# Minibinder design against a protein arginine phosphatase

The target is a low molecular weight protein arginine phosphatase from Bacillota, an enzyme that removes phosphate from phosphoarginine in proteins.

Target sequence, possibly one domain of the protein: MKKQLLFVCTGNTCRSPLAKVFTQTRLAQSGIEDWGVDSAGLAVMAPSPASSHAVTVAWEYGSDLSLHRSRQLTADMLDCADLVLVMTTHQKSLLMQKLPRMLEKIYTLGEFAGRPGDISDPFGGSLERYRQTAGELLELTRLVVEKIEKEAD

Starting binder, 74 residues: QQLTEEEFDLMFEVNWELYERYLEARANGNDDVSPKVFLEVMEKYMSDEEIENMLDYFEEEYPDFVKAIRKAFQ

Folding the sequences together gives this model.
Amino acid sequence: MKKQLLFVCTGNTCRSPLAKVFTQTRLAQSGIEDWGVDSAGLAVMAPSPASSHAVTVAWEYGSDLSLHRSRQLTADMLDCADLVLVMTTHQKSLLMQKLPRMLEKIYTLGEFAGRPGDISDPFGGSLERYRQTAGELLELTRLVVEKIEKEAD
Amino acid sequence: QQLTEEEFDLMFEVNWELYERYLEARANGNDDVSPKVFLEVMEKYMSDEEIENMLDYFEEEYPDFVKAIRKAFQ
Repeated sequence: MKKQLLFVCTGNTCRSPLAKVFTQTRLAQSGIEDWGVDSAGLAVMAPSPASSHAVTVAWEYGSDLSLHRSRQLTADMLDCADLVLVMTTHQKSLLMQKLPRMLEKIYTLGEFAGRPGDISDPFGGSLERYRQTAGELLELTRLVVEKIEKEAD
Repeated sequence: QQLTEEEFDLMFEVNWELYERYLEARANGNDDVSPKVFLEVMEKYMSDEEIENMLDYFEEEYPDFVKAIRKAFQ
């Protein structure tokens, strides 16, 4: 059975879709086939594409977010996931209030990667702000995959 | 204008309840969440001012959806 990694941010239009595609790419490059990766948002009004700046930045890294559609995080998604990575400590607190039984599988991305700190929402910012966020996500998702590799060995 | 952290928390509460209603509707068919149902749940958790701030925040990305909610909100 394939293990499931779920990235969560607020809108599912930038941070979590970028983390998803960066992680998918690195898992493939590392020959890791026993993990699936997906993403969702805490506050999604309706399915929407990734923000235009997020699509641009993904293309700069060789990834394609043009078909991404945001989706609302549900309890079923959390139950199916083996590991849940949120972007901020506040987001972790919100989920723990709703589903305290999930404590052992929910982390912030920074704490799981060993680089404590929240990943700020670039929404409303310039393309350069999105590039900065993408650089943070690329480094942290690299560390996530390294940690997954160590546990597989 | 960006939403405050508290405004995002309220949207999370709304969406969590909408998901619960979706599961109930799915058991009865393939029903989706309409703008009127969305507004009903928003009014449960939010003041009129908070609803307007939320709609202003999403208007650029979802103009037809926001228009439908505002029609129901009158």

The site spans the target's loops around T10, L42 to S48, Q72 and D121 to F123, along with helical positions such as L78, H90, L94 and K98. All structures and effects described here are computed by structure prediction, not measured, and real binding may differ.

Mutations are always in the binder. Each variant is made from the baseline, the best design so far, and compared with it.

## Helix 1 and its surroundings

The first variant, Y19W+F58Y, alters aromatic residues in helices 1 and 3. The starting design has no reliable placement on the target, so neither has known contacts. Predicted affinity is essentially unchanged, and the starting design remains the baseline. With a larger ring system at 19 and an added hydroxyl at 58, the binder still finds no definite position.

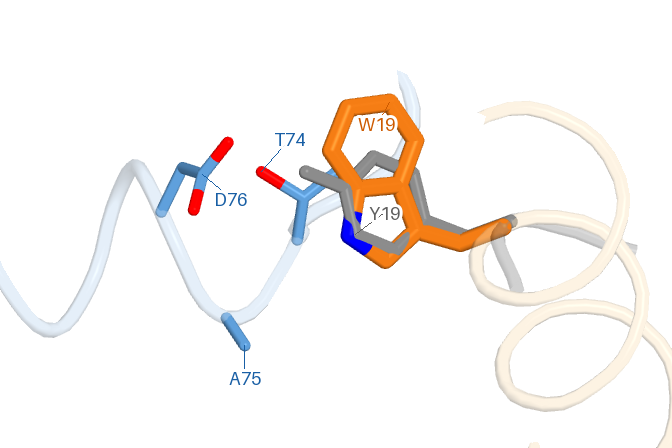
Y19W near target T74, A75 and D76, with the old side chain in gray, the new one in orange and target residues in blue. Dashes in these pictures mark polar contacts in a single prediction; only those that persist from model to model count as bonds in the text.

F8L+D9E+E13N changes three residues in helix 1, again with no established contacts. The combination is expected to enhance affinity and becomes the baseline. The binder now docks convincingly: its L8 lies against target L42 and L94, E9 also rests on L94, and N13 hydrogen bonds to target K98. Leucine may fit this nonpolar patch more easily than a rigid ring, and glutamate reaches farther than aspartate, but the individual contributions are unknown.

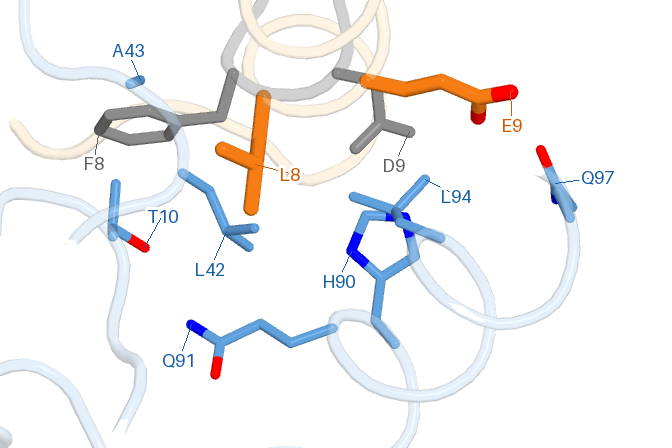
F8L and D9E beside target L42, H90 and L94.

E9K+M11F+F12M acts on the same helix. Binder E9 touches target L94, M11 meets A43 and M45, and F12 sits among target L42, L94, L95 and K98. The calculation strongly disfavors this variant, which no longer has a dependable placement. Losing the ring at 12, adding bulk at 11 or bringing a positive charge toward target K98 could each contribute.

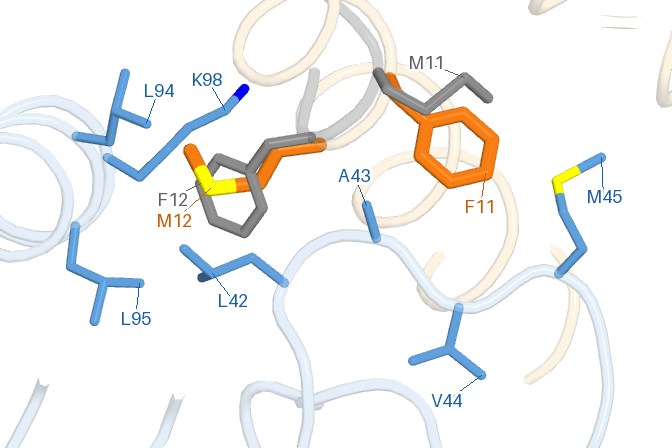
F12M and M11F with target L42, A43, M45, L94 and L95.

Q1M replaces the binder's first residue, which only grazes target F123. The modelled interaction gets much weaker, and the docking becomes uncertain. So marginal a contact does not explain an effect this large.

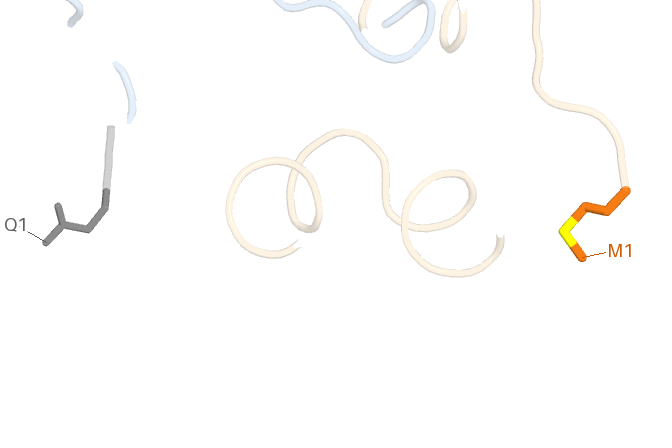
Q1M laid onto the earlier design's pose, with no target residue close enough to be drawn.

W16T changes a helix 1 tryptophan that spreads across target T74, A75, L78, K98 and L99. Predicted affinity falls sharply, and the binder cannot be placed reliably. As the only mutation, it isolates the importance of W16: threonine is probably far too small to cover the nonpolar surface reached by the indole ring.

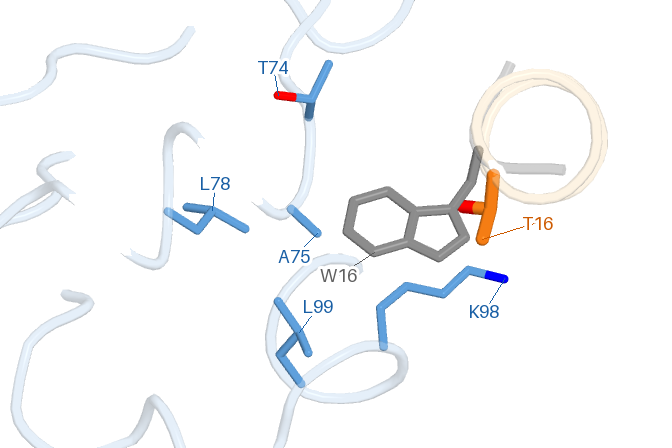
W16T laid onto the earlier design's pose, near target T74, A75, L78, K98 and L99.

One helical turn away, F12Q replaces the ring that contacts target L42, L94, L95 and K98. This too is expected to reduce affinity greatly, leaving no well-defined complex. A polar amide is probably a poor partner for a cluster of leucines and the hydrocarbon stem of a lysine.

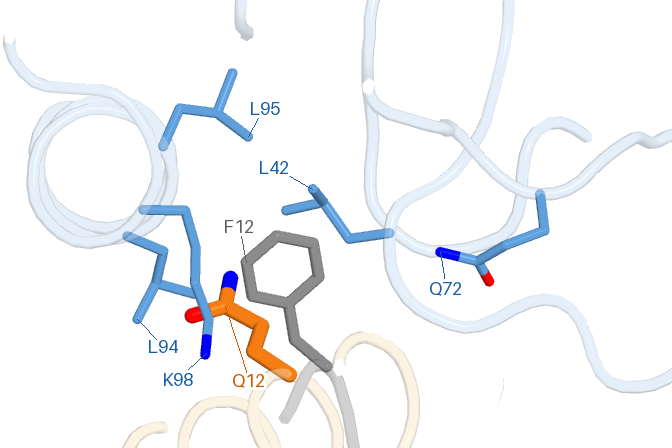
F12Q laid onto the earlier design's pose, near target L42, L94, L95 and K98.

## The target's L42 loop and Q72

In N15T+E61Q, the original N15 of helix 1 hydrogen bonds to the backbone of target V44 and to Q72, which it also leans against. Binder E61, in helix 3, only brushes target T13, S48 and F123. The calculation favors the pair, and both mutations enter the baseline.

Binder T15 keeps the Q72 interactions, moves its backbone hydrogen bond to target L42 and adds contact with A43, while Q61 stays peripheral. Elsewhere, binder Q2 loses its packing against target F123, and Y19 its hydrogen bond to target D76. Threonine's hydroxyl and methyl plausibly suit this partly polar spot, although removing the charge at 61 may also matter.

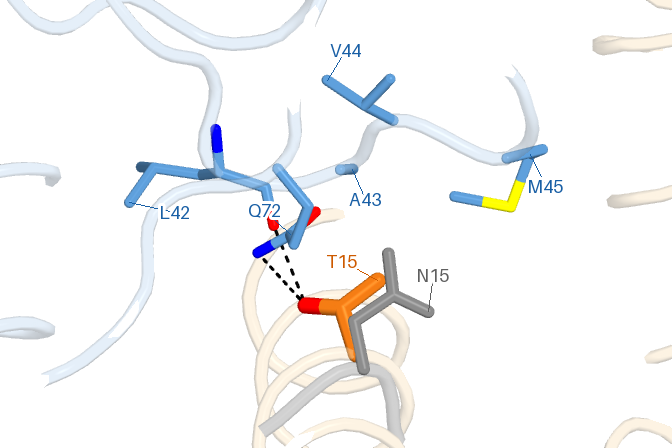
N15T beside target L42, A43, V44 and Q72.

Q2N+T15G+W16E alters that threonine, the neighboring tryptophan with its broad contact from target T74 to L99, and binder Q2, which touches target D121 and hydrogen bonds to the backbone of D121 and F123. The modelled interaction becomes far weaker.

Binder N2 has no lasting contact, G15 scarcely reaches target Q72, and E16 offers only a hydrogen bond to the backbone of target A75. Binder F12 shifts from target L94 toward L73, and other contacts rearrange too. Stripping away so much side-chain surface probably costs more than the new bond supplies, and glycine may also loosen the helix.

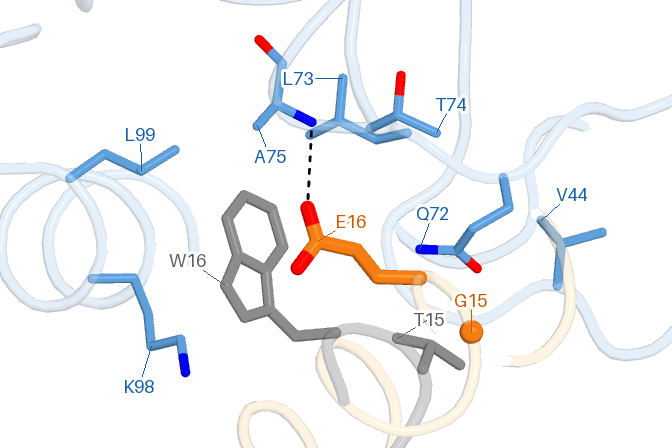
W16E and T15G with target V44, Q72, A75, K98 and L99.

## Around target M45

V33P+F38M+E43R lies largely outside the interface. Binder V33, in a loop, and E43, in helix 2, have no persistent target contact, while F38, also in helix 2, just skims target M45. The set is expected to enhance affinity and is carried forward.

None of the new residues holds a contact with the target. Instead, binder T15 gains target M45, W16 gains L73 and Y19 gains Q72. The effect may be indirect, perhaps through a stiffer loop or a small shift in how helix 1 sits, and cannot be assigned to one mutation.

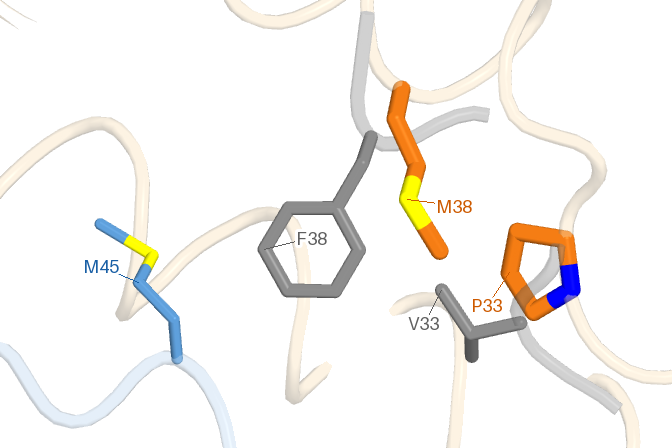
F38M and V33P, with target M45.

F65M changes a helix 4 residue that rests against target M45. The modelled interaction gets stronger, making this the new baseline. Binder M65 keeps that contact, while binder L18 now reaches target M45, F58 reaches A43, and Y62 hydrogen bonds to the backbone of target A46. Flexible methionine probably lets its neighbors settle around this loop more closely than the ring does.

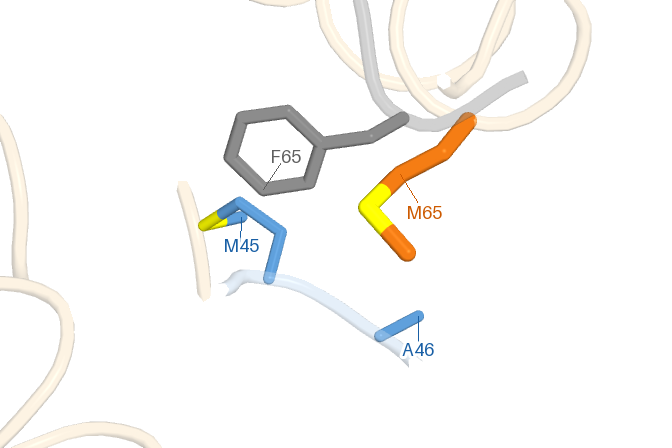
F65M beside target M45 and A46.

## Along helix 1 and the N-terminus

Q1K+F12M+Y19W combines mutations at three binder positions: Q1 at the fringe of target F123, F12 among target L42, L94, L95 and K98, and Y19 against target Q72 and T74. Predicted affinity drops, so the baseline stands.

Binder K1 and W19 touch the same residues as their predecessors, but M12 misses target L95. Binder W16 also loses target L78, and F58 loses A43. Methionine at 12 is thus compatible with docking in this background, though it seems to fill the leucine cluster less completely than phenylalanine.

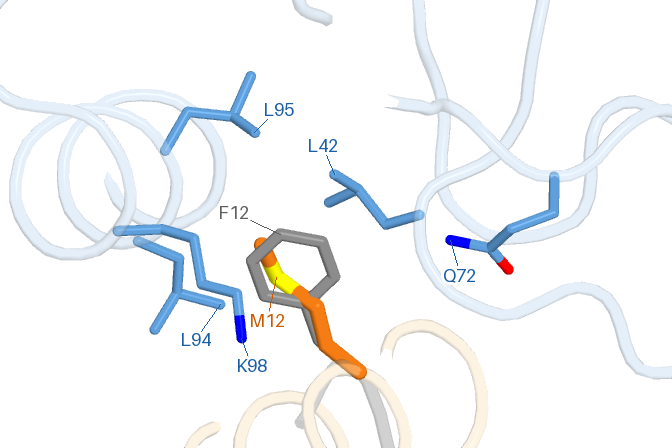
F12M with target L42, Q72, L94, L95 and K98.

In L3T+L8Y+Y19Q, the outgoing L3 lightly touches target T10 from the binder's N-terminal loop, L8 nestles against target L42, H90 and L94, and Y19 covers target Q72 and T74. The variant is heavily disfavored by the calculation.

Binder Y8 leaves its nonpolar patch to touch target T10 and hydrogen bond to D121. Binder Q2 loses its bonds to the backbone of target D121 and F123, T3 makes no stable contact, and Q19 retains only target T74. Tyrosine may be too large for the leucine's place and disturb the N-terminus, though the other mutations could share the cost.

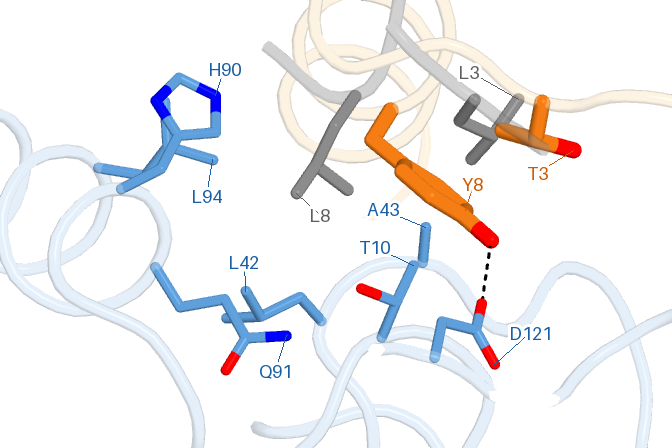
L8Y and L3T with target T10, L42, H90, L94 and D121.

F12K+T15S+W16R changes the middle of helix 1. Binder F12 occupies the target's leucine cluster, T15 bonds to target Q72 and the L42 backbone, and W16 spans target L73 to A75, L78, K98 and L99. A large loss of affinity is predicted, with no trustworthy docking. The likely problem is two positive side chains replacing aromatic ones on a nonpolar surface that already borders target K98.

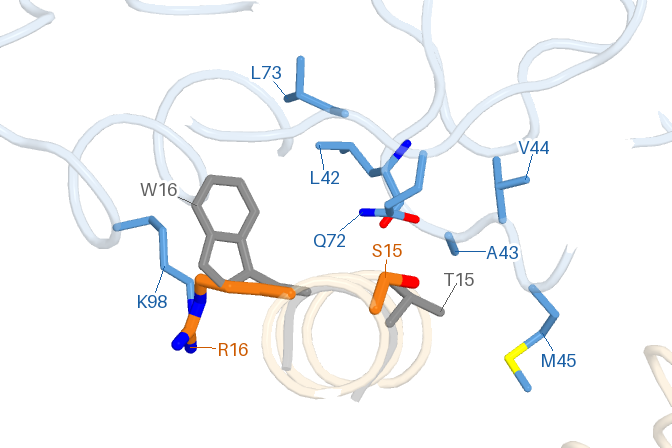
W16R and T15S laid onto the earlier design's pose, near target L42, Q72, L73 and K98.

Q1I+F12L+T15Y takes on binder Q1, with its faint contact to target F123, F12 in the leucine cluster, and T15 between the target's L42 loop and Q72. Here the modelled interaction weakens greatly, and the binder's position is unresolved. Tyrosine may crowd the space at 15, and leucine may underfill that at 12. Given the Q1M result, position 1 cannot be ruled out either.

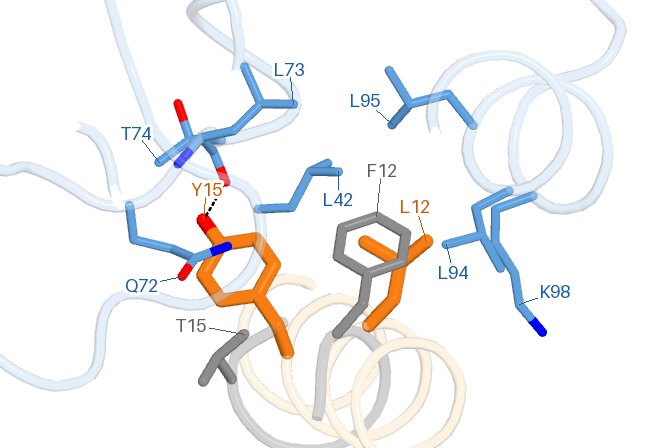
T15Y and F12L with target L42, Q72, L94, L95 and K98.

E5I+T15S+L18F runs along helix 1. Binder E5 contacts target H90, L18 contacts M45, and T15 touches A43 and M45 while bonding to target Q72 and the L42 backbone. These mutations are expected to reduce affinity.

Binder I5 still meets target H90, but S15 keeps only A43 and loses its hydrogen bonds, and F18 has no consistent contact. Binder M11 gains target M45, while L8 loses L42, F58 loses A43 and Y62 loses its bond to A46. Since serine also has a hydroxyl, threonine's methyl may be what orients that group for bonding, although F18 could also be displacing the loop.

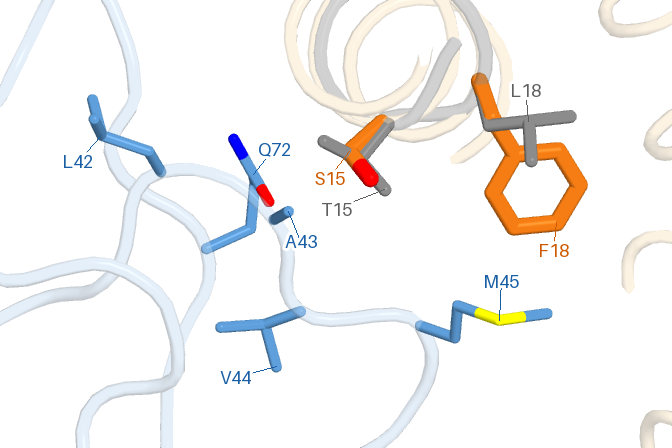
T15S and L18F beside target L42, A43, M45 and Q72.

## The margins of the interface

L8M+W16F+Y62L reaches across the site. Binder L8 touches target L42, H90 and L94, and W16 covers the surface from target L73 to L99. Binder Y62, in a loop, lies against target M45, A46 and S48 and bonds to the A46 backbone. The calculation is strongly against this combination.

Binder M8 shifts to target T10, H90 and Q91, F16 no longer reaches L73 or L78, and L62 loses both S48 and the hydrogen bond. Each replacement is nonpolar yet gives up contacts, which suggests that shape and reach matter as well as hydrophobicity.

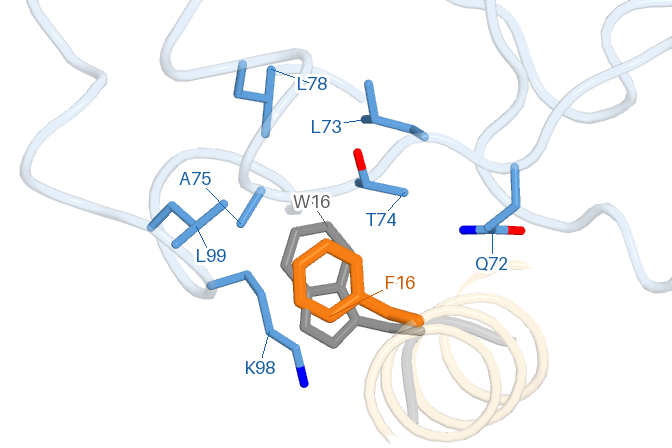
W16F with target L73, T74, A75, L78, K98 and L99.

E5P changes the residue near the start of helix 1 that touches target H90. Predicted affinity stays about level, and the baseline is kept. Binder P5 preserves the contact. Proline is often tolerated in a helix's first turn, and this contact apparently needs no negative charge.

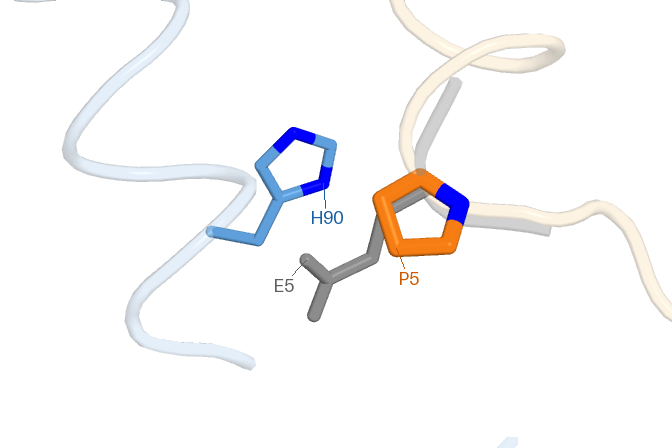
E5P beside target H90.

## What the target wants from a binder

The best design carries F8L+D9E+E13N, N15T+E61Q, V33P+F38M+E43R and F65M. It has a confidently modelled interface and is strongly favored over the start by the calculation.

Its sequence is: QQLTEEELELMFNVTWELYERYLEARANGNDDPSPKVMLEVMRKYMSDEEIENMLDYFEEQYPDMVKAIRKAFQ

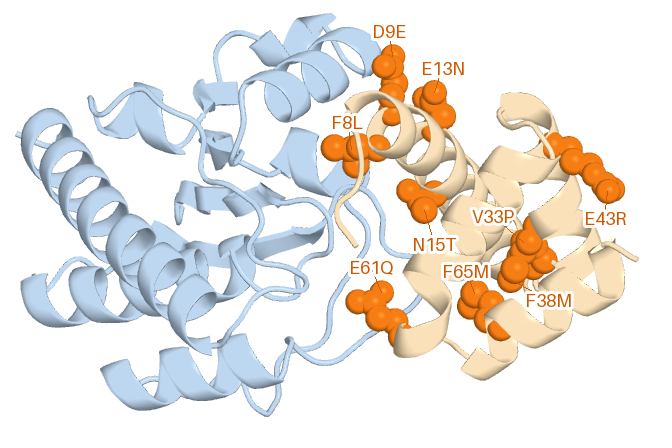
The whole final complex, with the target in pale blue, the binder in pale orange and side chains that differ from the start as orange spheres.

The predictions favor an interface carried by helix 1, with phenylalanine at binder position 12 in the target's L42, L94 and L95 cluster and tryptophan at 16 reaching L73, L78 and L99. Single mutations support the importance of both. Evidence from combined mutations points to leucine at 8 against target L42 and L94, and threonine at 15 bonding to target Q72 and the L42 backbone.

Around target M45, the calculation prefers flexible methionine to phenylalanine at binder position 65, alongside the nonpolar L18 and F58 and the hydrogen-bonding Y62. The favored design also keeps binder Q2 bonded to the backbone of target D121 and F123, N13 bonded to K98, and Y19 against Q72 and T74. Position 5 tolerates proline.

The predictions argue against smaller, polar or charged residues at 12 and 16 and, less conclusively, against large rings at 8, 15 and 18, or glycine or serine at 15. Positions with little target contact still deserve attention, since mutations there can move predicted affinity in either direction.